Side-chain replacements in a nanobody against antibiotic biosynthesis monooxygenase

The target was antibiotic biosynthesis monooxygenase: MSQYIAMNRFLVIPENEEAFQKRWLDREVLLKTVPGFVSFQFLKGPEKEGARLYASHTVWDSYDAFVAWTQSEQFRQAHAGAGQGRALTAGPPVFEGFSVLQNVTV

The starting nanobody, numbered sequentially like the target, was: QVQLQESGGGLVQPGGSLRLSCAASGSSFGKHSLGWYRQPPGKQREWVATIDQFGIIYYADSVKGRFAISRDNAKNTVYLQMNDLKPEDTAVYYCNARPGTTESWGQGTQVTVSS

Modelled complex:
């Protein structure tokens, strides 16, 4: 089974970047205990057309591990506050999933 | 690909309510992120609400607490319940489905909030 990468992309206007970064960096990370979780990175990308791209990058042992996570109580708990508070993004996150075809490491 | 058709728009007085429906046909409805957007007169299309394929719900600040999005995968339908409507909610409302980076859009339904 190939590894699976779950990506969420967020567009954030400059006025909201500090609050957006703080909200993400201050959150409790529940992923460490989830079966099949490999790694997580929160990414700051380029600015274009008045908004900066941010992304969450999560690596899973397999697609099935990712699916089990999305159906778990830990997933529900991690997203219990989703949509509460001020909306800091210019729209909803955009999800893209990837099967890893090649992994080259040192 | 998903084909989308909105319904439920109309004329309503301020403070009133409407429920929009978006019926989908074609490929797997349950694997899509589903959303509502609106285009007010003379303005660009703006995001309203989303319910993603994982069941997570997001709202724009302007509608939070007044609008509710839901989906019924058995009926291939997404809904937008709009309460406490205001004149600034006047727009053409569009349904959207997003599998990955590709989007499908409906033709739109007019909502007019006027006394």
């Amino acid at each position: 089974m190939s590894q699976y990468i779950a990506m969420n992309r967020f567009l954030v206007i400059p006025e909201n970047e500090e609050a957006f970064q703080k909200r993400w960096l201050d959150r409790e990370v529940l992923l460490k205990t989830v079966p099949g979780f490999v790694s997580f990175q929160f990414l700051k990308g380029p600015e274009k057309e008045g908004a900066r791209l941010y992304a969450s990058h999560t690596v899973w042992d397999s697609y099935d591990a990712f699916v089990a996570w999305t159906q778990s109580e830990q997933f529900r708990q991690a997203h219990a506050g989703a949509g509460q508070g001020r909306a800091l993004t210019a729209g909803p996150p955009v999800f893209e999933g990837f099967s890893v075809l090649q992994n080259v490491t040192v | 690909q998903v084909q989308l058709q909105e319904s439920g728009g109309g004329l309503v007085q301020p403070g009133g309510s409407l429920r929009l429906s978006c019926a989908a046909s074609g490929s797997s409805f349950g694997k899509h992120s589903l959303g509502w957007y609106r285009q007010p007169p003379g303005k660009q299309r703006e995001w309203v609400a989303t319910i993603d394929q994982f069941g997570i719900i997001y709202y724009a600040d302007s509608v939070k607490g007044r609008f509710a999005i839901s989906r019924d995968n058995a009926k291939n339908t997404v809904y937008l319940q709009m309460n406490d409507l205001k004149p600034e909610d006047t727009a053409v409302y569009y349904c959207n489905a997003r599998p990955g980076t590709t989007e499908s859009w409906g033709q739109g339904t007019q909502v007019t909030v006027s006394s």

All structures and binding outcomes here were predicted by computer, not measured.

1. We began with I56->Y and I57->L in the binder's CDR2. I56 lay against the target's helical residues F75 and H79, while I57 only grazed its A82 and G83. The pair was predicted to be unfavorable, so the starting design remained the parent, meaning the best design so far. Y56 kept both partners and reached A82, and L57 stayed marginal. The extra contact brought no net gain, perhaps because tyrosine fitted less comfortably against the helix.

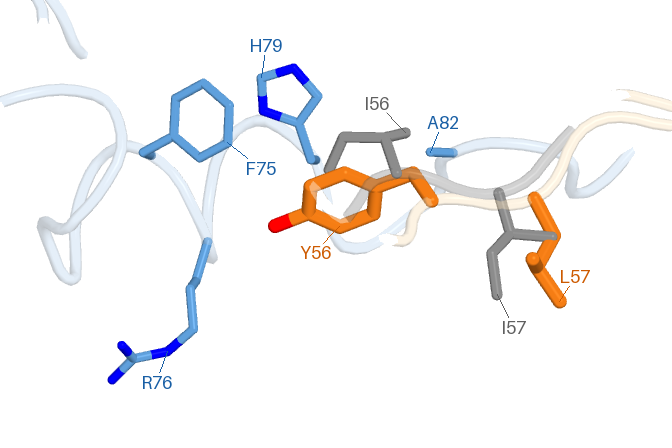
I56->Y and I57->L beside target F75, R76, H79 and A82, with old side chains in gray, new ones in orange and target residues in blue. Only one of the repeated predictions is pictured each time, with dashes for its possible hydrogen bonds; only those that persist from model to model count as bonds in the text.

2. Next came S28->G in CDR1 and T102->V in CDR3, where neither original residue had a lasting contact with the target. The calculation placed this variant level with the parent, which was retained. The new residues made no lasting contacts either, which probably explained the indifference.

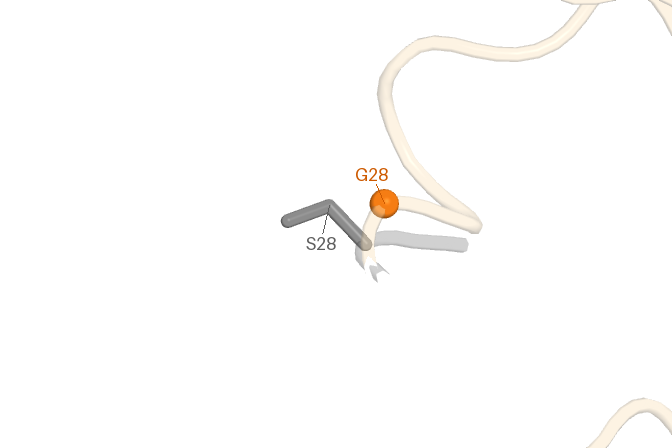
S28->G, with no target residue near enough to draw.

3. T50->Y and Y58->I changed two CDR2 residues resting on a target loop, T50 on P92 and Y58 on P93. The variant was expected to fall far short of the parent in binding. Y50 touched both prolines and I58 still met P93, but the binder's R98 lost its contact with target V94. Aromatic rings stack well on proline, so losing the ring at 58 may have been costly, although added bulk at 50 could also have shifted the binder.

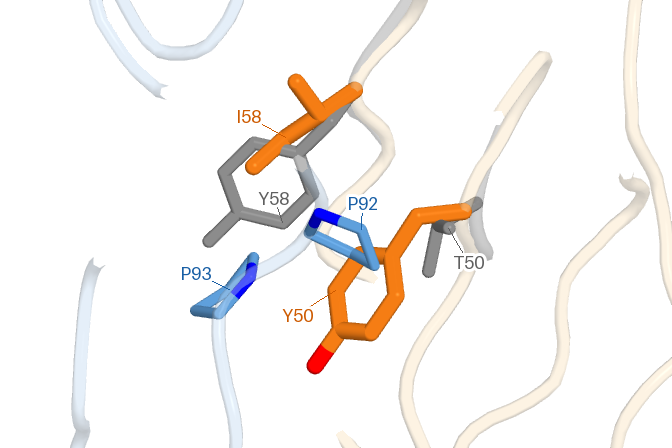
T50->Y and Y58->I at target P92 and P93.

4. L34->M in CDR1 was paired with T101->L in CDR3. L34 had no regular partner on the target, and T101 just brushed its R9 and E96. With both in place, the modelled binder appeared to match the parent, and neither was kept. M34 remained out of contact and L101 only skimmed E96, apparently too peripheral for a more hydrophobic side chain to help.

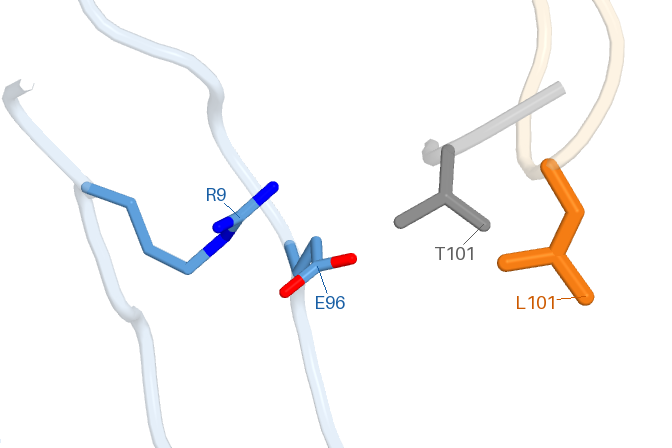
T101->L near target R9 and E96.

5. This variant carried Q53->Y and Y58->F in CDR2, where Q53 lightly touched target F95 and Y58 sat on P93. The predicted effect was strongly unfavorable. The model could not place the binder reliably, leaving no new contacts to interpret. Phenylalanine preserved the ring at 58, so either the missing hydroxyl mattered or the bulkier residue at 53 was poorly tolerated.

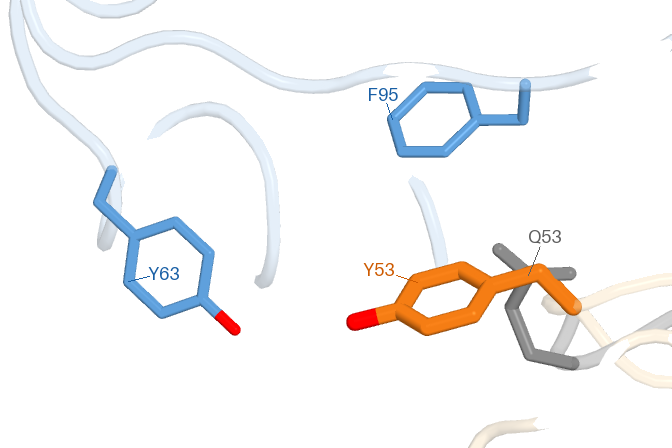
Q53->Y near target Y63 and F95.

6. We then had F54->E and I56->V, also in CDR2. F54 nestled among the target's F66, T70, F75 and F95, and I56 adjoined it on F75 and H79. This variant was computed to lie far below the parent, and no dependable binding arrangement emerged. A carboxylate among three phenylalanines would be expensive to strip of water, a plausible cause, though shortening residue 56 may have contributed.

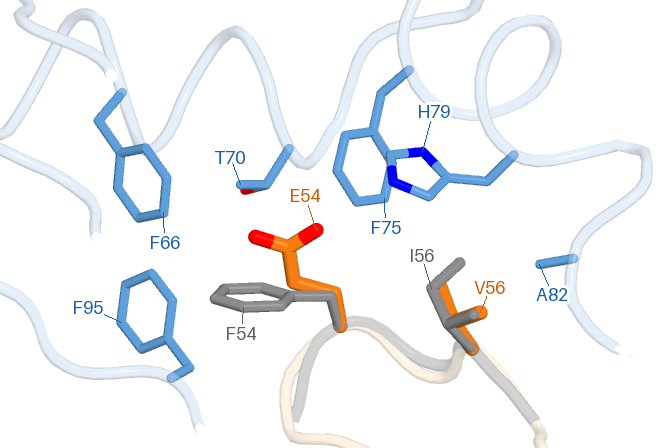
F54->E and I56->V laid onto the parent's pose, with target F66, T70, F75, H79, A82 and F95.

7. I57->K was combined with T101->L. The binder's I57 grazed target A82 and G83, and its T101 grazed R9 and E96. The variant was expected to bind less well than the parent. K57 held no stable contact, while L101 still brushed E96. Since T101->L had been part of a neutral pair in variant 4, the lysine was the likelier cause, although so faint a lost contact explained little.

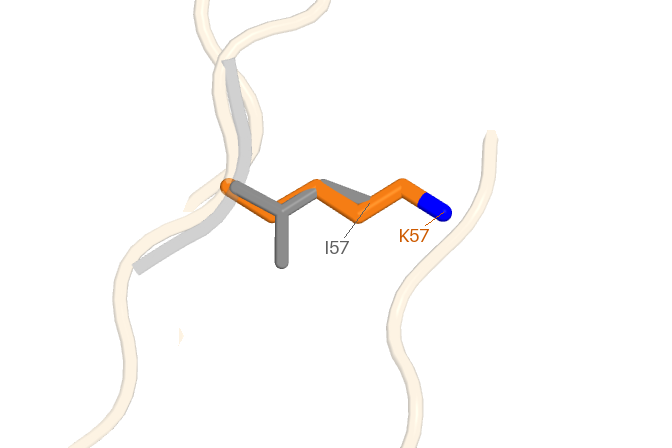
I57->K, with no target residue within drawing range.

8. Here the replacements were F29->S in CDR1 and F54->W in CDR2. F29 had no persistent target contact, whereas F54 occupied the patch formed by target F66, T70, F75 and F95. With these in place, the binder appeared to outbind the parent in the prediction, and it became the new parent. W54 kept all those neighbors, and its backbone hydrogen-bonded to target R76. S29 made no contact. The broader indole probably covered the aromatic patch better, though its effect was not separated from the serine's.

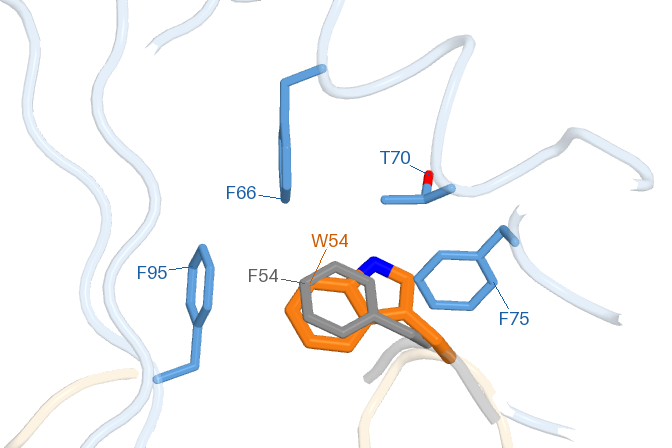
F54->W among target F66, T70, F75 and F95.

9. T50->S and T101->G trimmed two binder side chains. In the current parent, T50 rested on target P92 and T101 had settled against E96. The pair had essentially no predicted effect and was not carried forward. S50 still reached P92, while G101 lost hold of E96. Apparently a small side chain sufficed at 50, and the contact from 101 was dispensable.

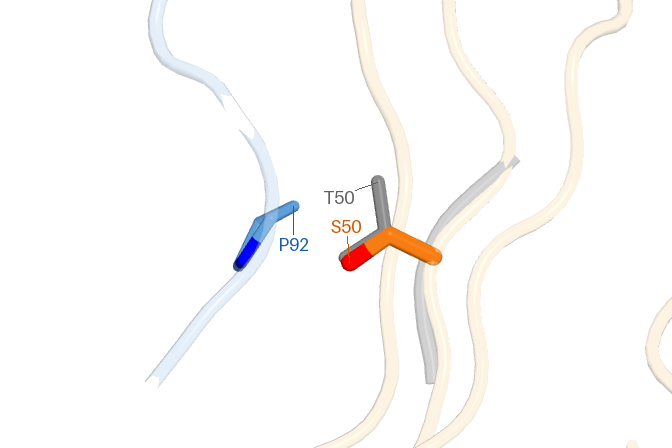
T50->S beside target P92.

10. I56->V and Y58->I altered the binder's contacts with target F75 and H79 and with P93, respectively. The calculation put the variant far beneath the parent, and its position on the target was uncertain. Both replacements removed surface that had lain against the target, which may have loosened the helix and loop contacts together. Each had appeared in an earlier heavy loss, so neither could be singled out.

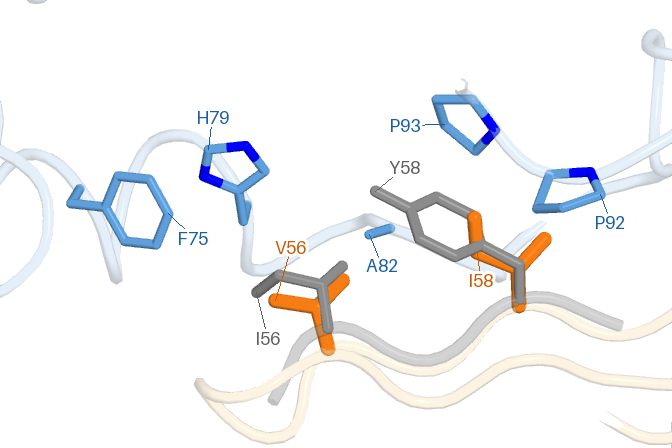
I56->V and Y58->I superimposed on the parent's pose, with target F75, H79, A82, P92 and P93.

11. Next were Q53->A and Y58->W, at binder positions that skimmed target F95 and lay on P93. The variant was expected to bind much more weakly than the parent. A53 had no consistent contact, but W58 still sat on P93, so the contacts did not account for so large a drop. Possibly this site needed tyrosine's particular shape or hydroxyl, beyond simply an aromatic ring.

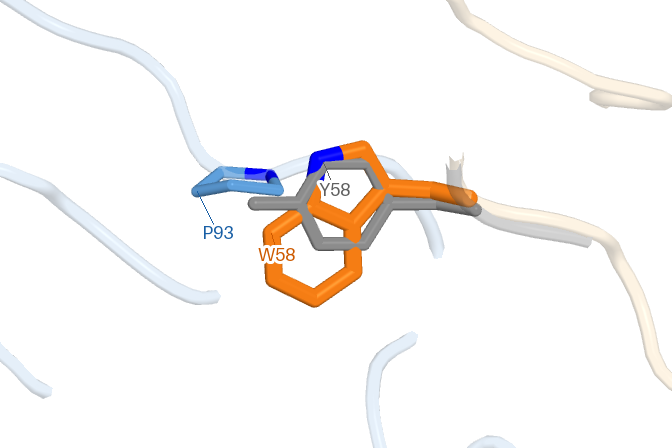
Y58->W against target P93.

12. I57->Y was paired with Y58->W, where the parent's I57 was at the edge of target A82 and G83 and its Y58 covered P93. So changed, the modelled binder appeared to underperform the parent badly. The new residues kept those partners, but binder D61 lost its packing on target R86, and T101 lost E96. These distant losses suggested a shift of the whole binder. Tryptophan at 58, shared with variant 11, was the leading suspect.

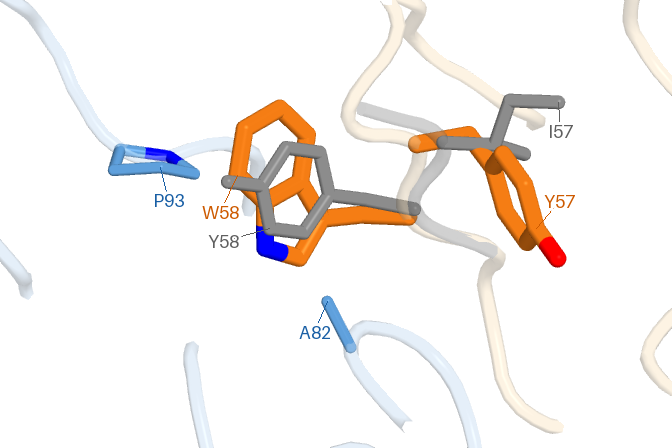
Y58->W and I57->Y with target A82 and P93.

13. W54->I and Y58->I exchanged two CDR2 aromatics for branched aliphatic residues. W54 had lain on target F66, T70, F75 and F95, with its backbone bonded to R76, and Y58 had lain on P93. The prediction was highly unfavorable, and the model found no convincing complex. Isoleucine is hydrophobic but lacks a broad, flat face, which these sites may have required.

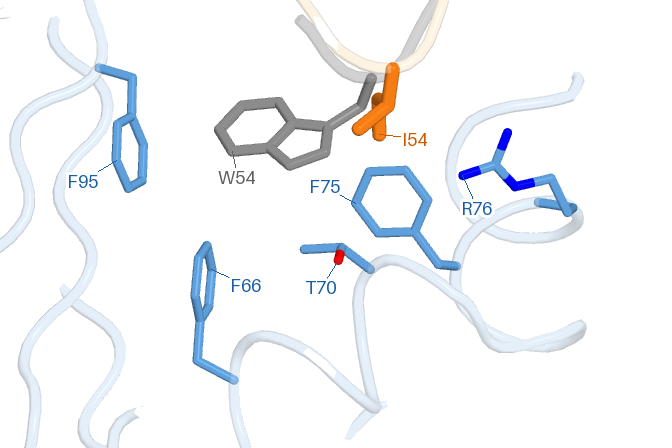
W54->I overlaid on the parent's pose, with target F66, T70, F75, R76 and F95.

14. W54->L, again with Y58->I, put a differently branched residue where W54 met the target's aromatic patch and removed the ring from target P93. Computed binding placed it far below the parent, with no trustworthy pose. Leucine offered no rescue, but every variant containing I58 had fared very poorly, so this said little about leucine itself at 54.

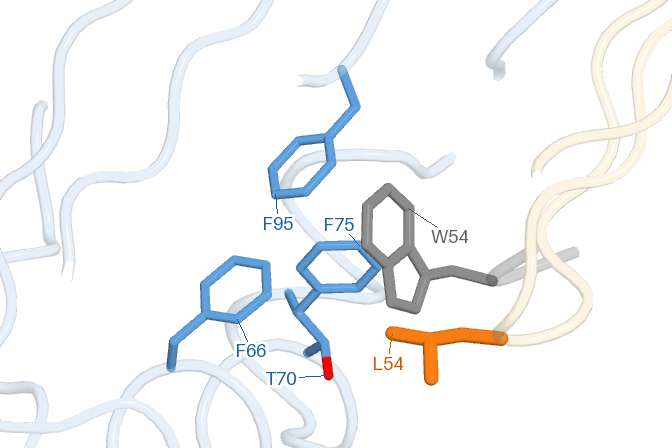
W54->L among target F66, T70, F75 and F95.

15. K31->R in CDR1 came with P99->Y in CDR3. Neither K31 nor P99 made sustained contact with the target. The variant was expected to surpass the parent in binding, and both replacements were carried forward. R31 and Y99 showed no sustained contacts either, so the gain had no direct explanation. Removing proline's backbone constraint might have let CDR3 sit more favorably.

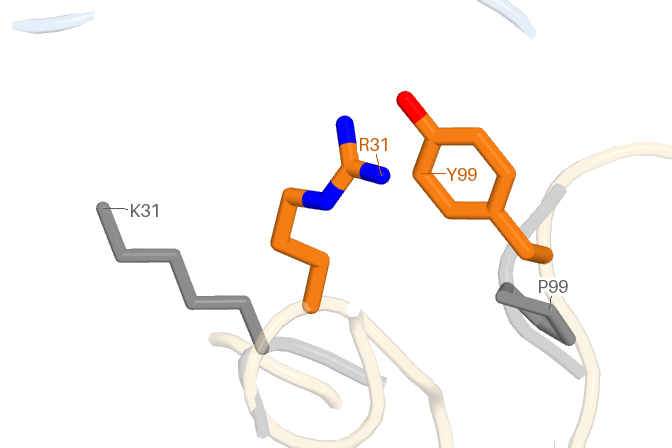
K31->R and P99->Y, with no target residue close enough to show.

16. Y58->L in CDR2 accompanied G100->K in CDR3. Y58 rested on target P93, and G100 lightly met the target strand at V94, F95 and E96. With this pair, the binder was predicted to underperform the parent by a wide margin, and it could not be positioned with confidence. The loss fitted the pattern at 58, though a long lysine might also have crowded the strand.

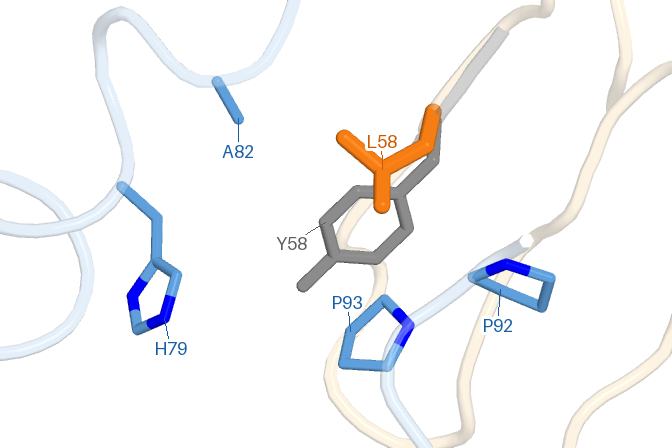
Y58->L set onto the parent's pose, with target H79, A82, P92 and P93.

17. R98->E and G100->A both lay in CDR3, where R98 leaned on target V94 and G100 skirted V94, F95 and E96. They were predicted to be unfavorable, and the parent stood. E98 and A100 kept the same partners, so the contacts alone gave no reason. Glutamate may have been repelled by the target's nearby E96, or alanine may have restricted a backbone shape open to glycine.

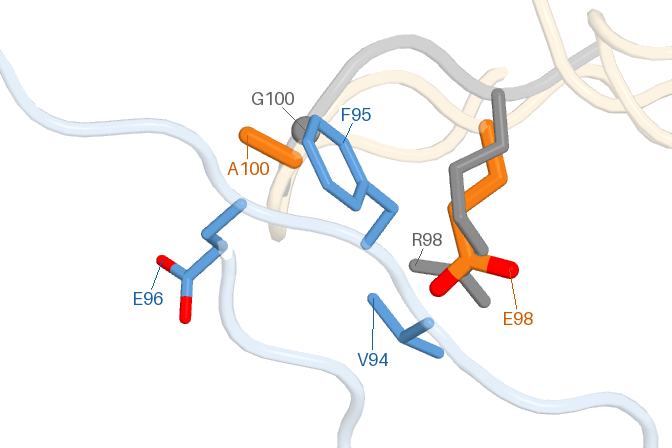
G100->A and R98->E along target V94, F95 and E96.

18. This variant combined W54->T and Y59->I in CDR2. W54 spanned target F66, T70, F75 and F95, while Y59 only just reached A87. The calculation placed it below the parent. T54 retained T70 and F75 but lost F66 and F95, I59 stayed marginal, and binder D61 lost its packing on R86. Meanwhile, binder Y99 settled on target F95 and E96 and hydrogen-bonded to the backbone of G97. That gain apparently could not offset the losses, most plausibly the half-uncovered aromatic patch.

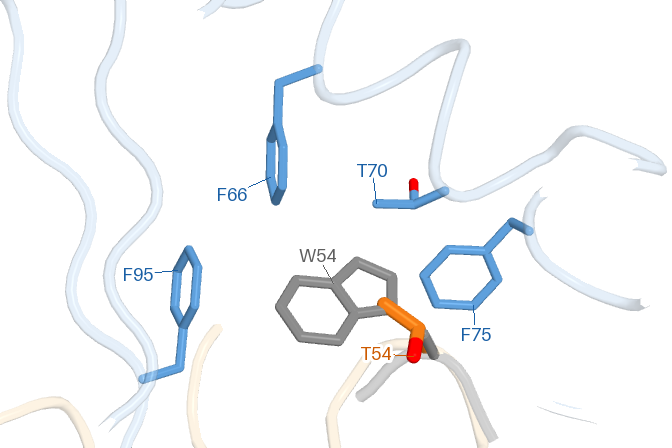
W54->T with target F66, T70, F75 and F95.

19. H32->Y in CDR1 was joined by E103->Q in CDR3, both at positions without steady target contact. The variant was expected to exceed the parent in binding, and it took the parent's place. Y32 and Q103 also stayed out of contact, but binder Y99 now lay on target F95 and E96 and hydrogen-bonded to the backbone of G97, this time with W54 present. The pair may have acted indirectly, by settling CDR3 or by removing a negative charge from a loop facing E96.

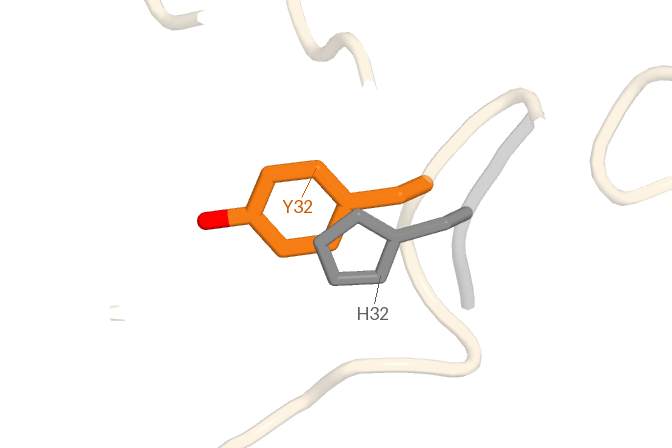
H32->Y, with no target residue near enough to appear.

The best design overall was variant 19, which carried F29->S, K31->R, H32->Y, F54->W, P99->Y and E103->Q. It had a confidently modelled interface and was predicted to bind far better than the starting nanobody.

Its sequence was: QVQLQESGGGLVQPGGSLRLSCAASGSSSGRYSLGWYRQPPGKQREWVATIDQWGIIYYADSVKGRFAISRDNAKNTVYLQMNDLKPEDTAVYYCNARYGTTQSWGQGTQVTVSS

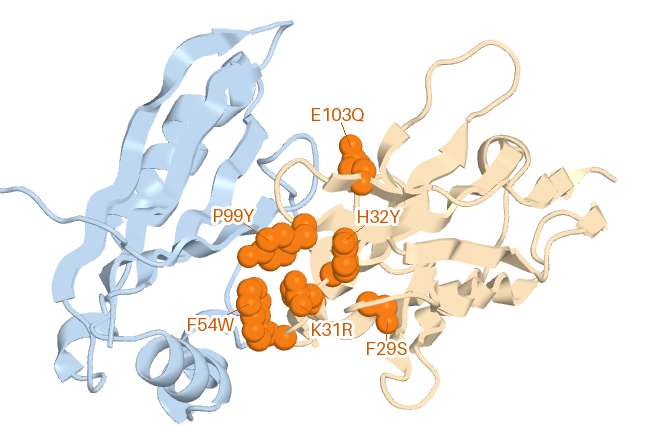
The final complex, with the target in pale blue, the binder in pale orange and side chains that differ from the start as orange spheres.

So what did this target want? The predictions favored a large aromatic residue at binder position 54, with tryptophan in the best design, covering target F66, T70, F75 and F95. Beside it, they favored isoleucine at 56 against F75 and H79. On the target's proline loop, they favored tyrosine at 58 over P93 and a small threonine or serine at 50 on P92. The binder's framework completed that side, with W47 on G91 and P92, D61 on R86 and A87, and hydrogen bonds from D61 and K64 to the backbones of A87 and G85. These framework residues were never varied.

Along the target's strand, the predictions favored a CDR3 with arginine at 98 on V94, tyrosine at 99 on F95 and E96 and bonded to G97, and glycine at 100, whose backbone hydrogen-bonded to that of F95 in the final model. Residues outside the contact surface also seemed able to help.

The predictions argued against small, aliphatic or charged residues at 54, resizing 56, lysine at 57, and glutamate at 98 together with a side chain at 100. Above all, they argued against replacing Y58, since every variant that did so fell far behind, even with another aromatic there. Because replacements always came in pairs, each of these preferences remained an inference.